# Mutational analysis of a nanobody against a RimJ/RimL family N-acetyltransferase

Target, a RimJ/RimL family protein N-acetyltransferase from Robiginitomaculaceae: MREIIETENLVLRQLKDKDAMALSKYGSNFDIARMTGSFPHPFPLISAEFKIMHLRSMHERGLAYPYAITENGSDEMIGIMDLCRKSDEDTLEIGYWIAEPAWGKGYASEAGQAILAEADASLKPKKVIAGAFTDNPASHRVLEKMGFMPTGKTEMYFSMARMEKADSALFEREAVSIMNGG

Starting nanobody (VHH): QVQLVESGGSLVQPGGSLRLSCAASGRTDILYYMGWFRQAPGKEREFVAAIDLFDGIANYADSAKGRFTLSRDNTKNTVYLQMNSLKPDDTAVYYCAAAQSFWHIGSRSRYDYWGQGTQVTVSS

Predicted structure:
């Protein structure tokens, strides 16, 4: 995976320790927290620091490929997109969030298409999976633009920010592979 | 690469208390969450509680709030579920689970490692 991925409107770069401030600030937005499943509400800076540190550590081990999303001409993180290896090692799971001021600009799909193209070229995963709450139609559209297909399955998911159960729709993307000898 | 071993399951009377423990071994440095799920006969495995191994913040299902407390020791390799005011509806096999990704804490399909379970029975 490349250290920097440039798109039309975005720069996807390696996470920095300072990105914890943006994560805490923007991730404290309840509409973001309720749709990620794992963000606490409120989101303390110390918790954000640990999440950034963990993502960077997992990247060093080849177990995750997190990127800070920034707009061209700015170094302020406005989101994270991460590909995490599952226990079967041939499957990646994608997770992301975009800061509320950056919504409605197509950034999630733009970043996701670029990251997945890079993963297809350099990691060659057999499959990428994702989950999105059934009441989050924006994320469903983003995943479809990134080439994910709904599996038709849902699972009960406990949302940290909502402090309640919510249904998560399961999505899969078959990655492009180069045919051996063919 | 991670092994989870539960202990502390027992028979208790309604209103009683019980403490479950889960010890992790192996590649524990890759773990982000540890927690508990439970499965009653004829039901799906459901989330009970999980703790962030870095900041120590625990999250609870509605059925556990106010009665159960999830904690960890200083080594982050063992978590404890203190269960108070137990009810017959709490009867289940309790499974320790651990995840290396922080994205989906409450989804059983996203937990990478599982223990074999410990039986809790609350009978009148």
């Amino acid at each position: 995976m490349r250290e920097i991925i440039e798109t039309e409107n975005l720069v996807l770069r390696q996470l920095k320790d300072k990105d914890a401030m943006a994560l805490s600030k923007y991730g404290s937005n309840f509409d973001i927290a309720r749709m990620t499943g794992s963000f606490p509400h409120p989101f303390p800076l110390i918790s954000a620091e640990f999440k950034i540190m963990h993502l960077r550590s997992m990247h060093e081990r080849g177990l995750a490929y997190p990127y800070a999303i920034t707009e061209n001409g700015s170094d302020e993180m406005i989101g994270i997109m991460d590909l995490c290896r599952k226990s079967d090692e041939d499957t990646l799971e994608i997770g992301y969030w975009i800061a509320e001021p950056a919504w409605g600009k197509g950034y999630a799909s733009e970043a996701g298409q670029a990251i997945l193209a890079e993963a297809d070229a350099s990691l060659k995963p057999k499959k990428v999976i994702a989950g999105a709450f059934t009441d989050n139609p924006a994320s469903h559209r983003v995943l479809e633009k990134m080439g994910f297909m709904p599996t038709g399955k849902t699972e009960m998911y406990f949302s940290m920010a909502r402090m309640e159960k919510a249904d998560s729709a399961l999505f899969e993307r078959e990655a492009v592979s180069i045919m051996n000898g063919g | 690469q991670v092994q989870l071993v539960e202990s502390g399951g027992s028979l208790v009377q309604p209103g009683g208390s019980l403490r479950l423990s889960c010890a992790a071994s192996g590649r524990t440095d890759i773990l982000y969450y540890m927690g508990w799920f439970r499965q009653a006969p004829g039901k799906e495995r459901e989330f009970v509680a999980a703790i962030d191994l870095f900041d120590g913040i625990a999250n609870y299902a509605d059925s556990a709030k106010g009665r159960f407390t999830l904690s960890r020791d200083n080594t982050k390799n063992t978590v404890y579920l203190q269960m108070n005011s137990l009810k017959p509806d709490d009867t289940a096999v309790y499974y320790c689970a651990a995840a290396q990704s922080f994205w989906h804490i409450g989804s059983r399909s996203r937990y990478d490692y599982w223990g074999q379970g410990t039986q809790v029975t609350v009978s009148s």

In the starting model, the binder's CDR1 and CDR2 lay against the target helix bearing S47, F50, K51, H54 and R61. CDR3 reached the target's S38–F39 loop, the strand residues around D82, E93 and W97, and the loops carrying K86 and Y157. Numbering is sequential along each chain, without an antibody scheme.

All structures and binding outcomes here come from computation, not experiment. Each round mutated the incumbent, the best design up to that point, and was judged against it.

## Round 1: D112Y

Binder D112, in CDR3, formed a salt bridge with target K86. Its replacement by tyrosine was disfavored by the calculation. The variant could not be placed reliably on the target, possibly because a neutral ring cannot supply the lost charge pairing.

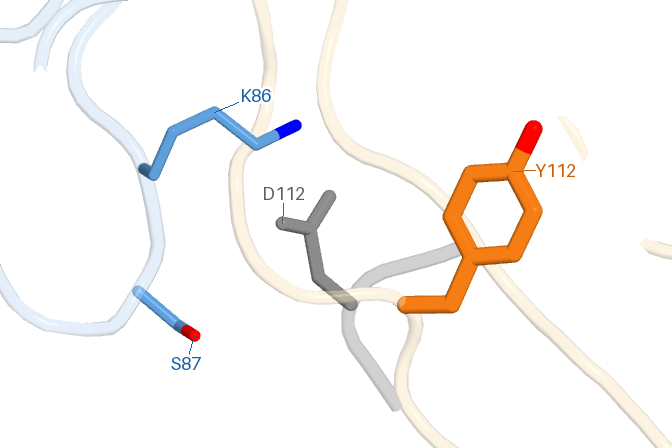
D112Y overlaid on the earlier pose near target K86 and S87, with the old side chain gray, the new one orange and target residues blue. These views use one predicted model apiece and draw its polar contacts as dashes; the text counts only contacts that most of the models share.

## Round 2: G106K

CDR3 residue G106 only grazed target M156, Y157 and F158. With lysine there, predicted affinity was much higher, and G106K entered the incumbent. K106 packed against target Y157, while binder Y32 and Y33 gained contacts with target F50 and S38, respectively, and a few others lapsed. The long side chain may have supplied packing that glycine lacks, or leaving glycine may have restrained the loop.

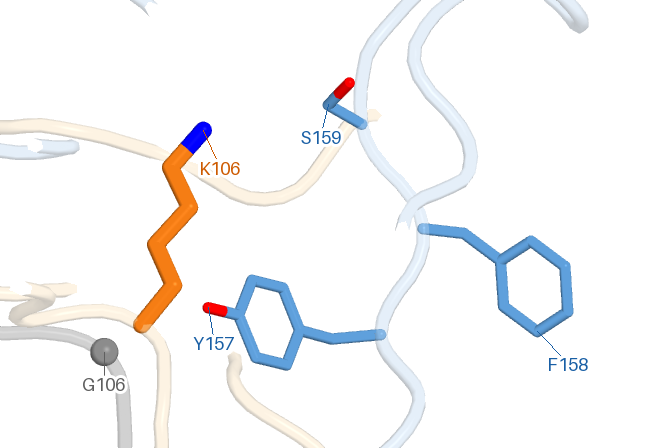
G106K with target Y157, F158 and S159.

## Round 3: R27K

In CDR1, R27 lay near the similarly charged target R61. The lysine variant was superior by the score and was carried forward. K27 had no persistent target contact, so the gain plausibly came from reduced repulsion, even though the positive charge remained.

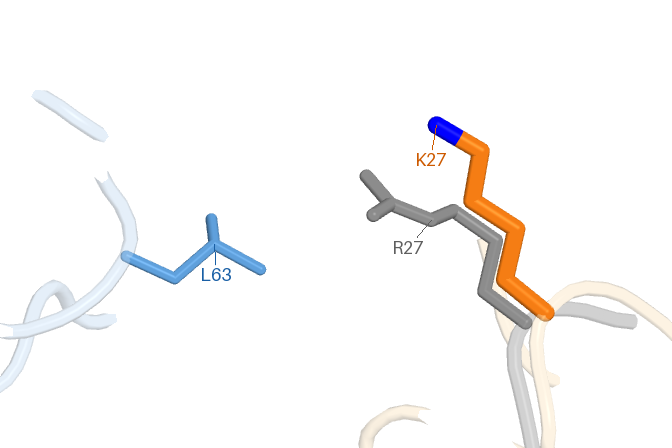
R27K with target L63.

## Round 4: R110L

CDR3 residue R110 packed against target E93, formed a salt bridge with it and hydrogen-bonded to the target's I94 backbone. Leucine was predicted to destabilize the complex severely. L110 made only a backbone hydrogen bond to target K86, probably leaving the acidic E93 without a charged partner.

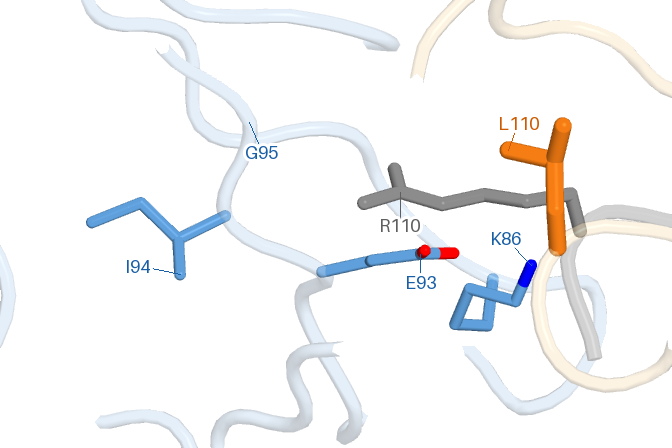
R110L with target K86, E93, I94 and G95.

## Round 5: F102W

F102, in CDR3, packed against target F39, K51 and L55 and hydrogen-bonded to target S38 through its backbone. Tryptophan was strongly disfavored by the calculation. It kept these contacts and added target H54 and the K51 backbone, but binder W103 and H104 both lost target T36. The larger ring may have displaced its neighbors.

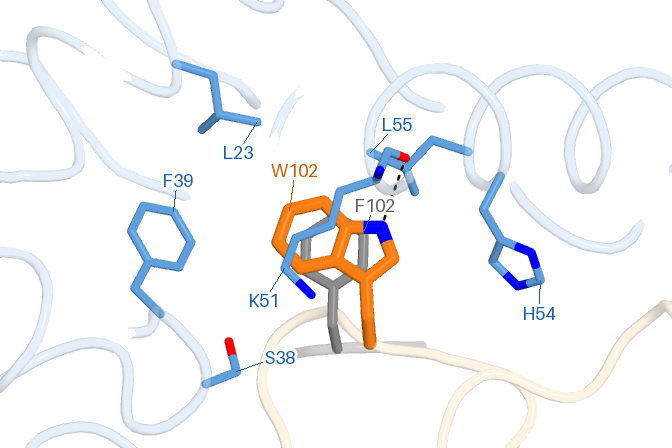
F102W with target L23, S38, F39, K51, H54 and L55.

## Round 6: F102A

The same phenylalanine, seated among target F39, K51 and L55, was changed to alanine. Predicted affinity was far lower. A102 contacted only target K51, and binder W103 traded target T36, D82 and G95 for L23 and L55. The phenyl ring therefore seemed both to fill its own site and to position W103.

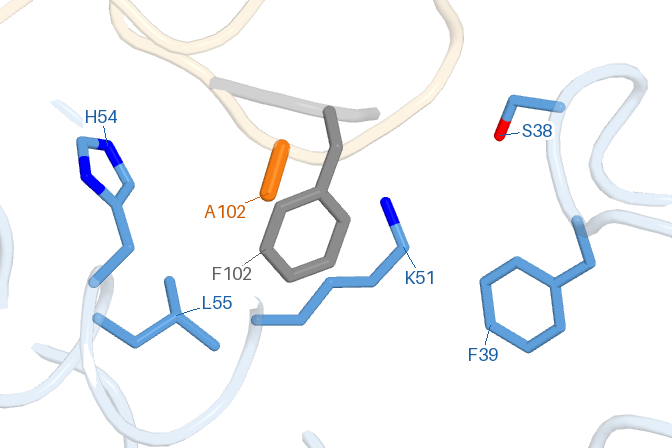
F102A with target S38, F39, K51, H54 and L55.

## Round 7: A99R and R110L

Two CDR3 residues changed together: A99, which had no stable target contact, and R110, the partner of target E93. The pair was predicted to stabilize the complex, and both mutations joined the incumbent. R99 took over the E93 salt bridge, despite lying near the positive target K86, and L110 packed against target E93 and I129. Because R110L alone had fared badly on the same parent, A99R accounted for the rescue, probably by restoring the charge pair. A99R was not tested alone.

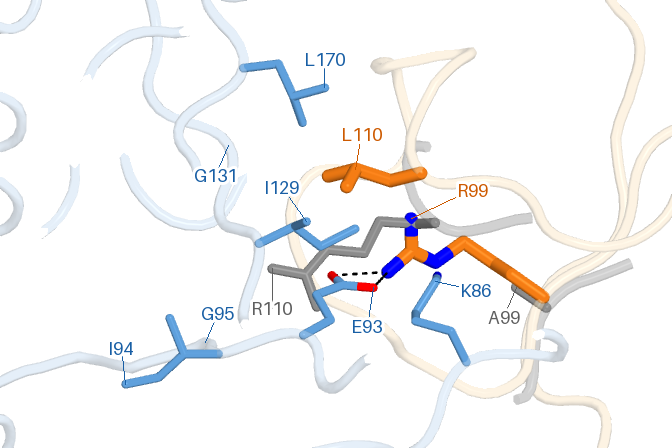
A99R and R110L with target K86, E93, I94, G95, I129, G131 and L170.

## Round 8: L110Y

Binder L110, packed against target E93 and I129, was changed to tyrosine. The variant was markedly inferior by the score. Y110 additionally reached target A130, G131 and L170, hydrogen-bonding to the backbone of the first two, while binder H104 lost target F133. Crowding was possible, but the contacts did not clearly explain the loss.

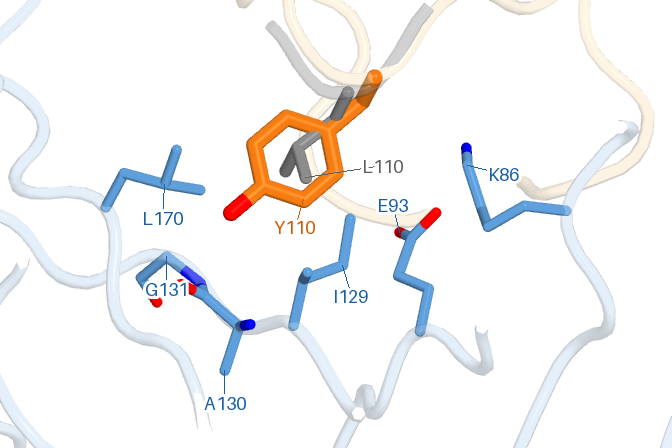
L110Y with target K86, E93, I129, A130, G131 and L170.

## Round 9: D29L

CDR1 residue D29 formed a salt bridge with target R61. Leucine lowered predicted affinity sharply. L29 merely brushed target H54 and R61, the binder shifted, and its Y32 and D55 lost target F50. The charge pair appeared to anchor this edge of the interface.

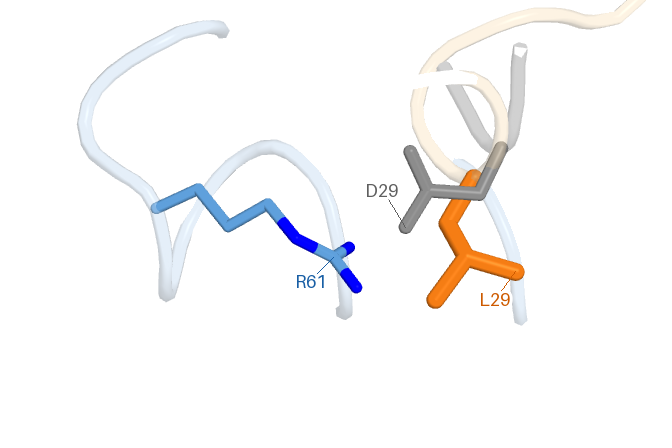
D29L with target R61.

## Round 10: I57L

In CDR2, I57 rested against target P40. The calculation found leucine about equivalent, so the incumbent stood. L57 made the same contact, suggesting that either aliphatic shape suited the proline.

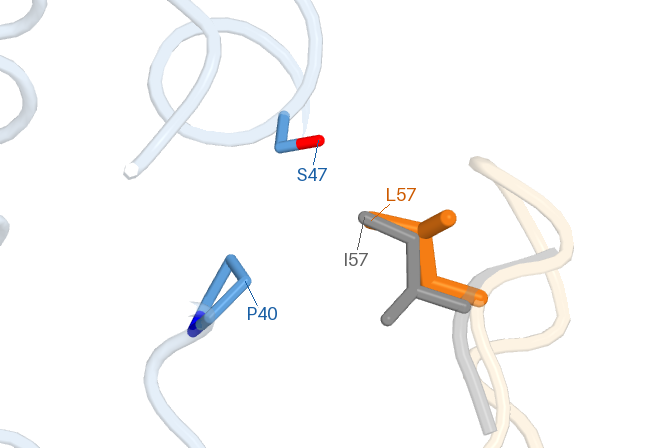
I57L with target P40 and S47.

## Round 11: F54M and D112W

CDR2 residue F54 packed against target F50, while binder D112 paired with target K86 and by now also bonded to and packed against S87. The double mutant was heavily disfavored by the calculation and yielded no dependable pose. Loss of the charge pair would agree with round 1, but the two effects could not be separated.

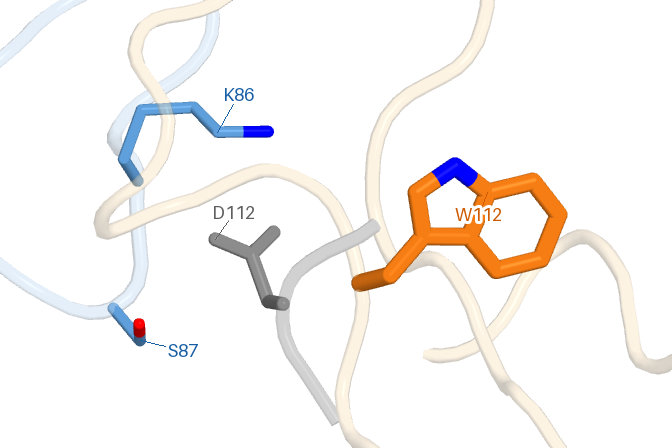
D112W overlaid on the earlier pose near target K86 and S87.

## Round 12: Y33D

Y33, in CDR1, packed against target S38. Aspartate was predicted to destabilize the complex greatly, and the binding mode became uncertain. A short, charged side chain probably could not replace the ring's packing or its support of the adjacent binder loops.

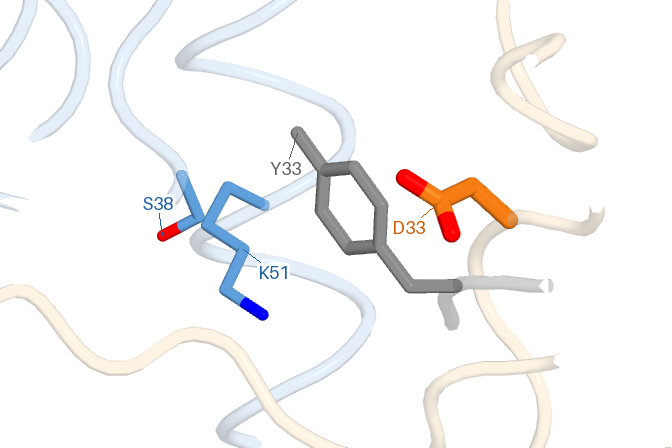
Y33D with target S38 and K51.

## Round 13: F102Y

Binder F102, still against target F39, K51 and L55, was given a hydroxyl group. The tyrosine variant was inferior by the score. Y102 kept the same contacts, but binder W103 lost target F39. The hydroxyl may have fitted poorly in a snug, largely nonpolar site, again disturbing the neighboring tryptophan.

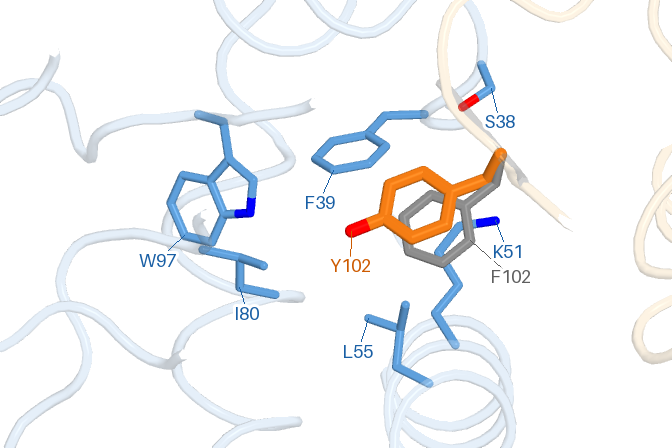
F102Y with target S38, F39, K51, L55, I80 and W97.

## Round 14: W103R and L110N

CDR3 residue W103 packed against target T36, F39, I80, D82, G95, Y96 and W97 and hydrogen-bonded to D82, while binder L110 lay against target E93 and I129. With both replaced, predicted affinity was much lower, and no reliable pose emerged. Both mutations exchanged hydrophobic packing for polar groups, and neither could be blamed individually.

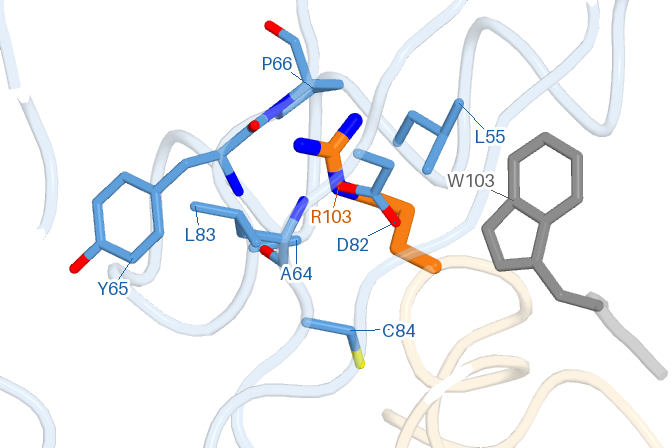
W103R overlaid on the earlier pose near target L55, A64, Y65, P66, D82, L83 and C84.

## Round 15: I30G and W103R

Here W103 was replaced together with CDR1 residue I30, which lightly touched target H54, M58, R61 and L63. The combination was far inferior by the score, and its placement was again uncertain. W103R, shared with round 14, was the likelier cause, since arginine lacks the broad indole surface, but no variant isolated it.

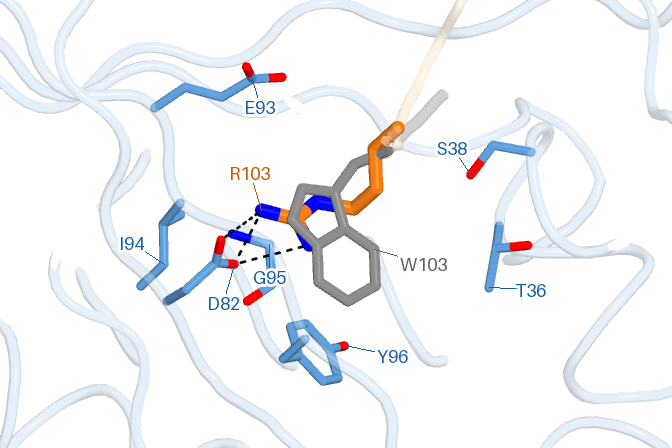
W103R with target T36, S38, D82, E93, I94, G95 and Y96.

## Round 16: Y33S and D112L

These mutations replaced binder Y33, against target S38, and binder D112, against target K86 and S87. The calculation strongly disfavored the pair and found no convincing pose. Both positions had been sensitive to single mutations, so either or both could have been responsible.

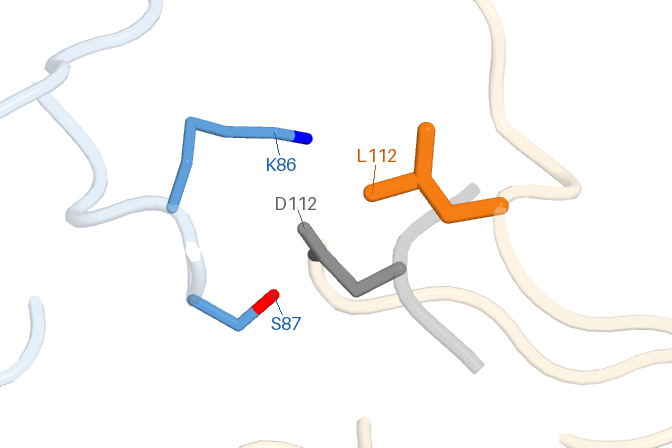
D112L with target K86 and S87.

## Resulting design

The best design was the incumbent from round 7, carrying R27K, A99R, G106K and R110L. Its predicted affinity was much higher than that of the starting nanobody, and its interface was modeled with confidence.

Final sequence: QVQLVESGGSLVQPGGSLRLSCAASGKTDILYYMGWFRQAPGKEREFVAAIDLFDGIANYADSAKGRFTLSRDNTKNTVYLQMNSLKPDDTAVYYCAARQSFWHIKSRSLYDYWGQGTQVTVSS

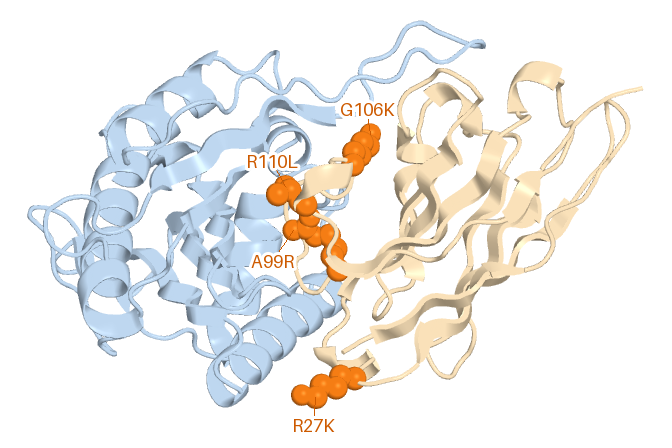
The final complex, with the target pale blue, the binder pale orange and side chains that differ from the start as orange spheres.

## What the target wants from a binder

The predictions favored an aromatic core in CDR3. Binder position 102 needed phenylalanine against target F39, K51 and L55, with larger, smaller and hydroxylated replacements all disfavored. Tryptophan at 103 covered the target surface around D82 and W97, although it was only tested in double mutants. In CDR1, tyrosine was preferred at 33, against target S38.

Around this core, the calculation favored complementary charges: binder D29 for target R61, binder D112 for target K86, and an arginine for target E93. The best arrangement supplied that arginine from position 99, with leucine at 110. Lysine was preferred to glycine at binder position 106 and to arginine at 27, while 57 accepted isoleucine or leucine.

The changes to avoid, by these predictions, were removing one of these charge partners without a replacement, shrinking the core aromatics, and adding bulk at 102 or tyrosine at 110, where extra contacts came with lower predicted affinity.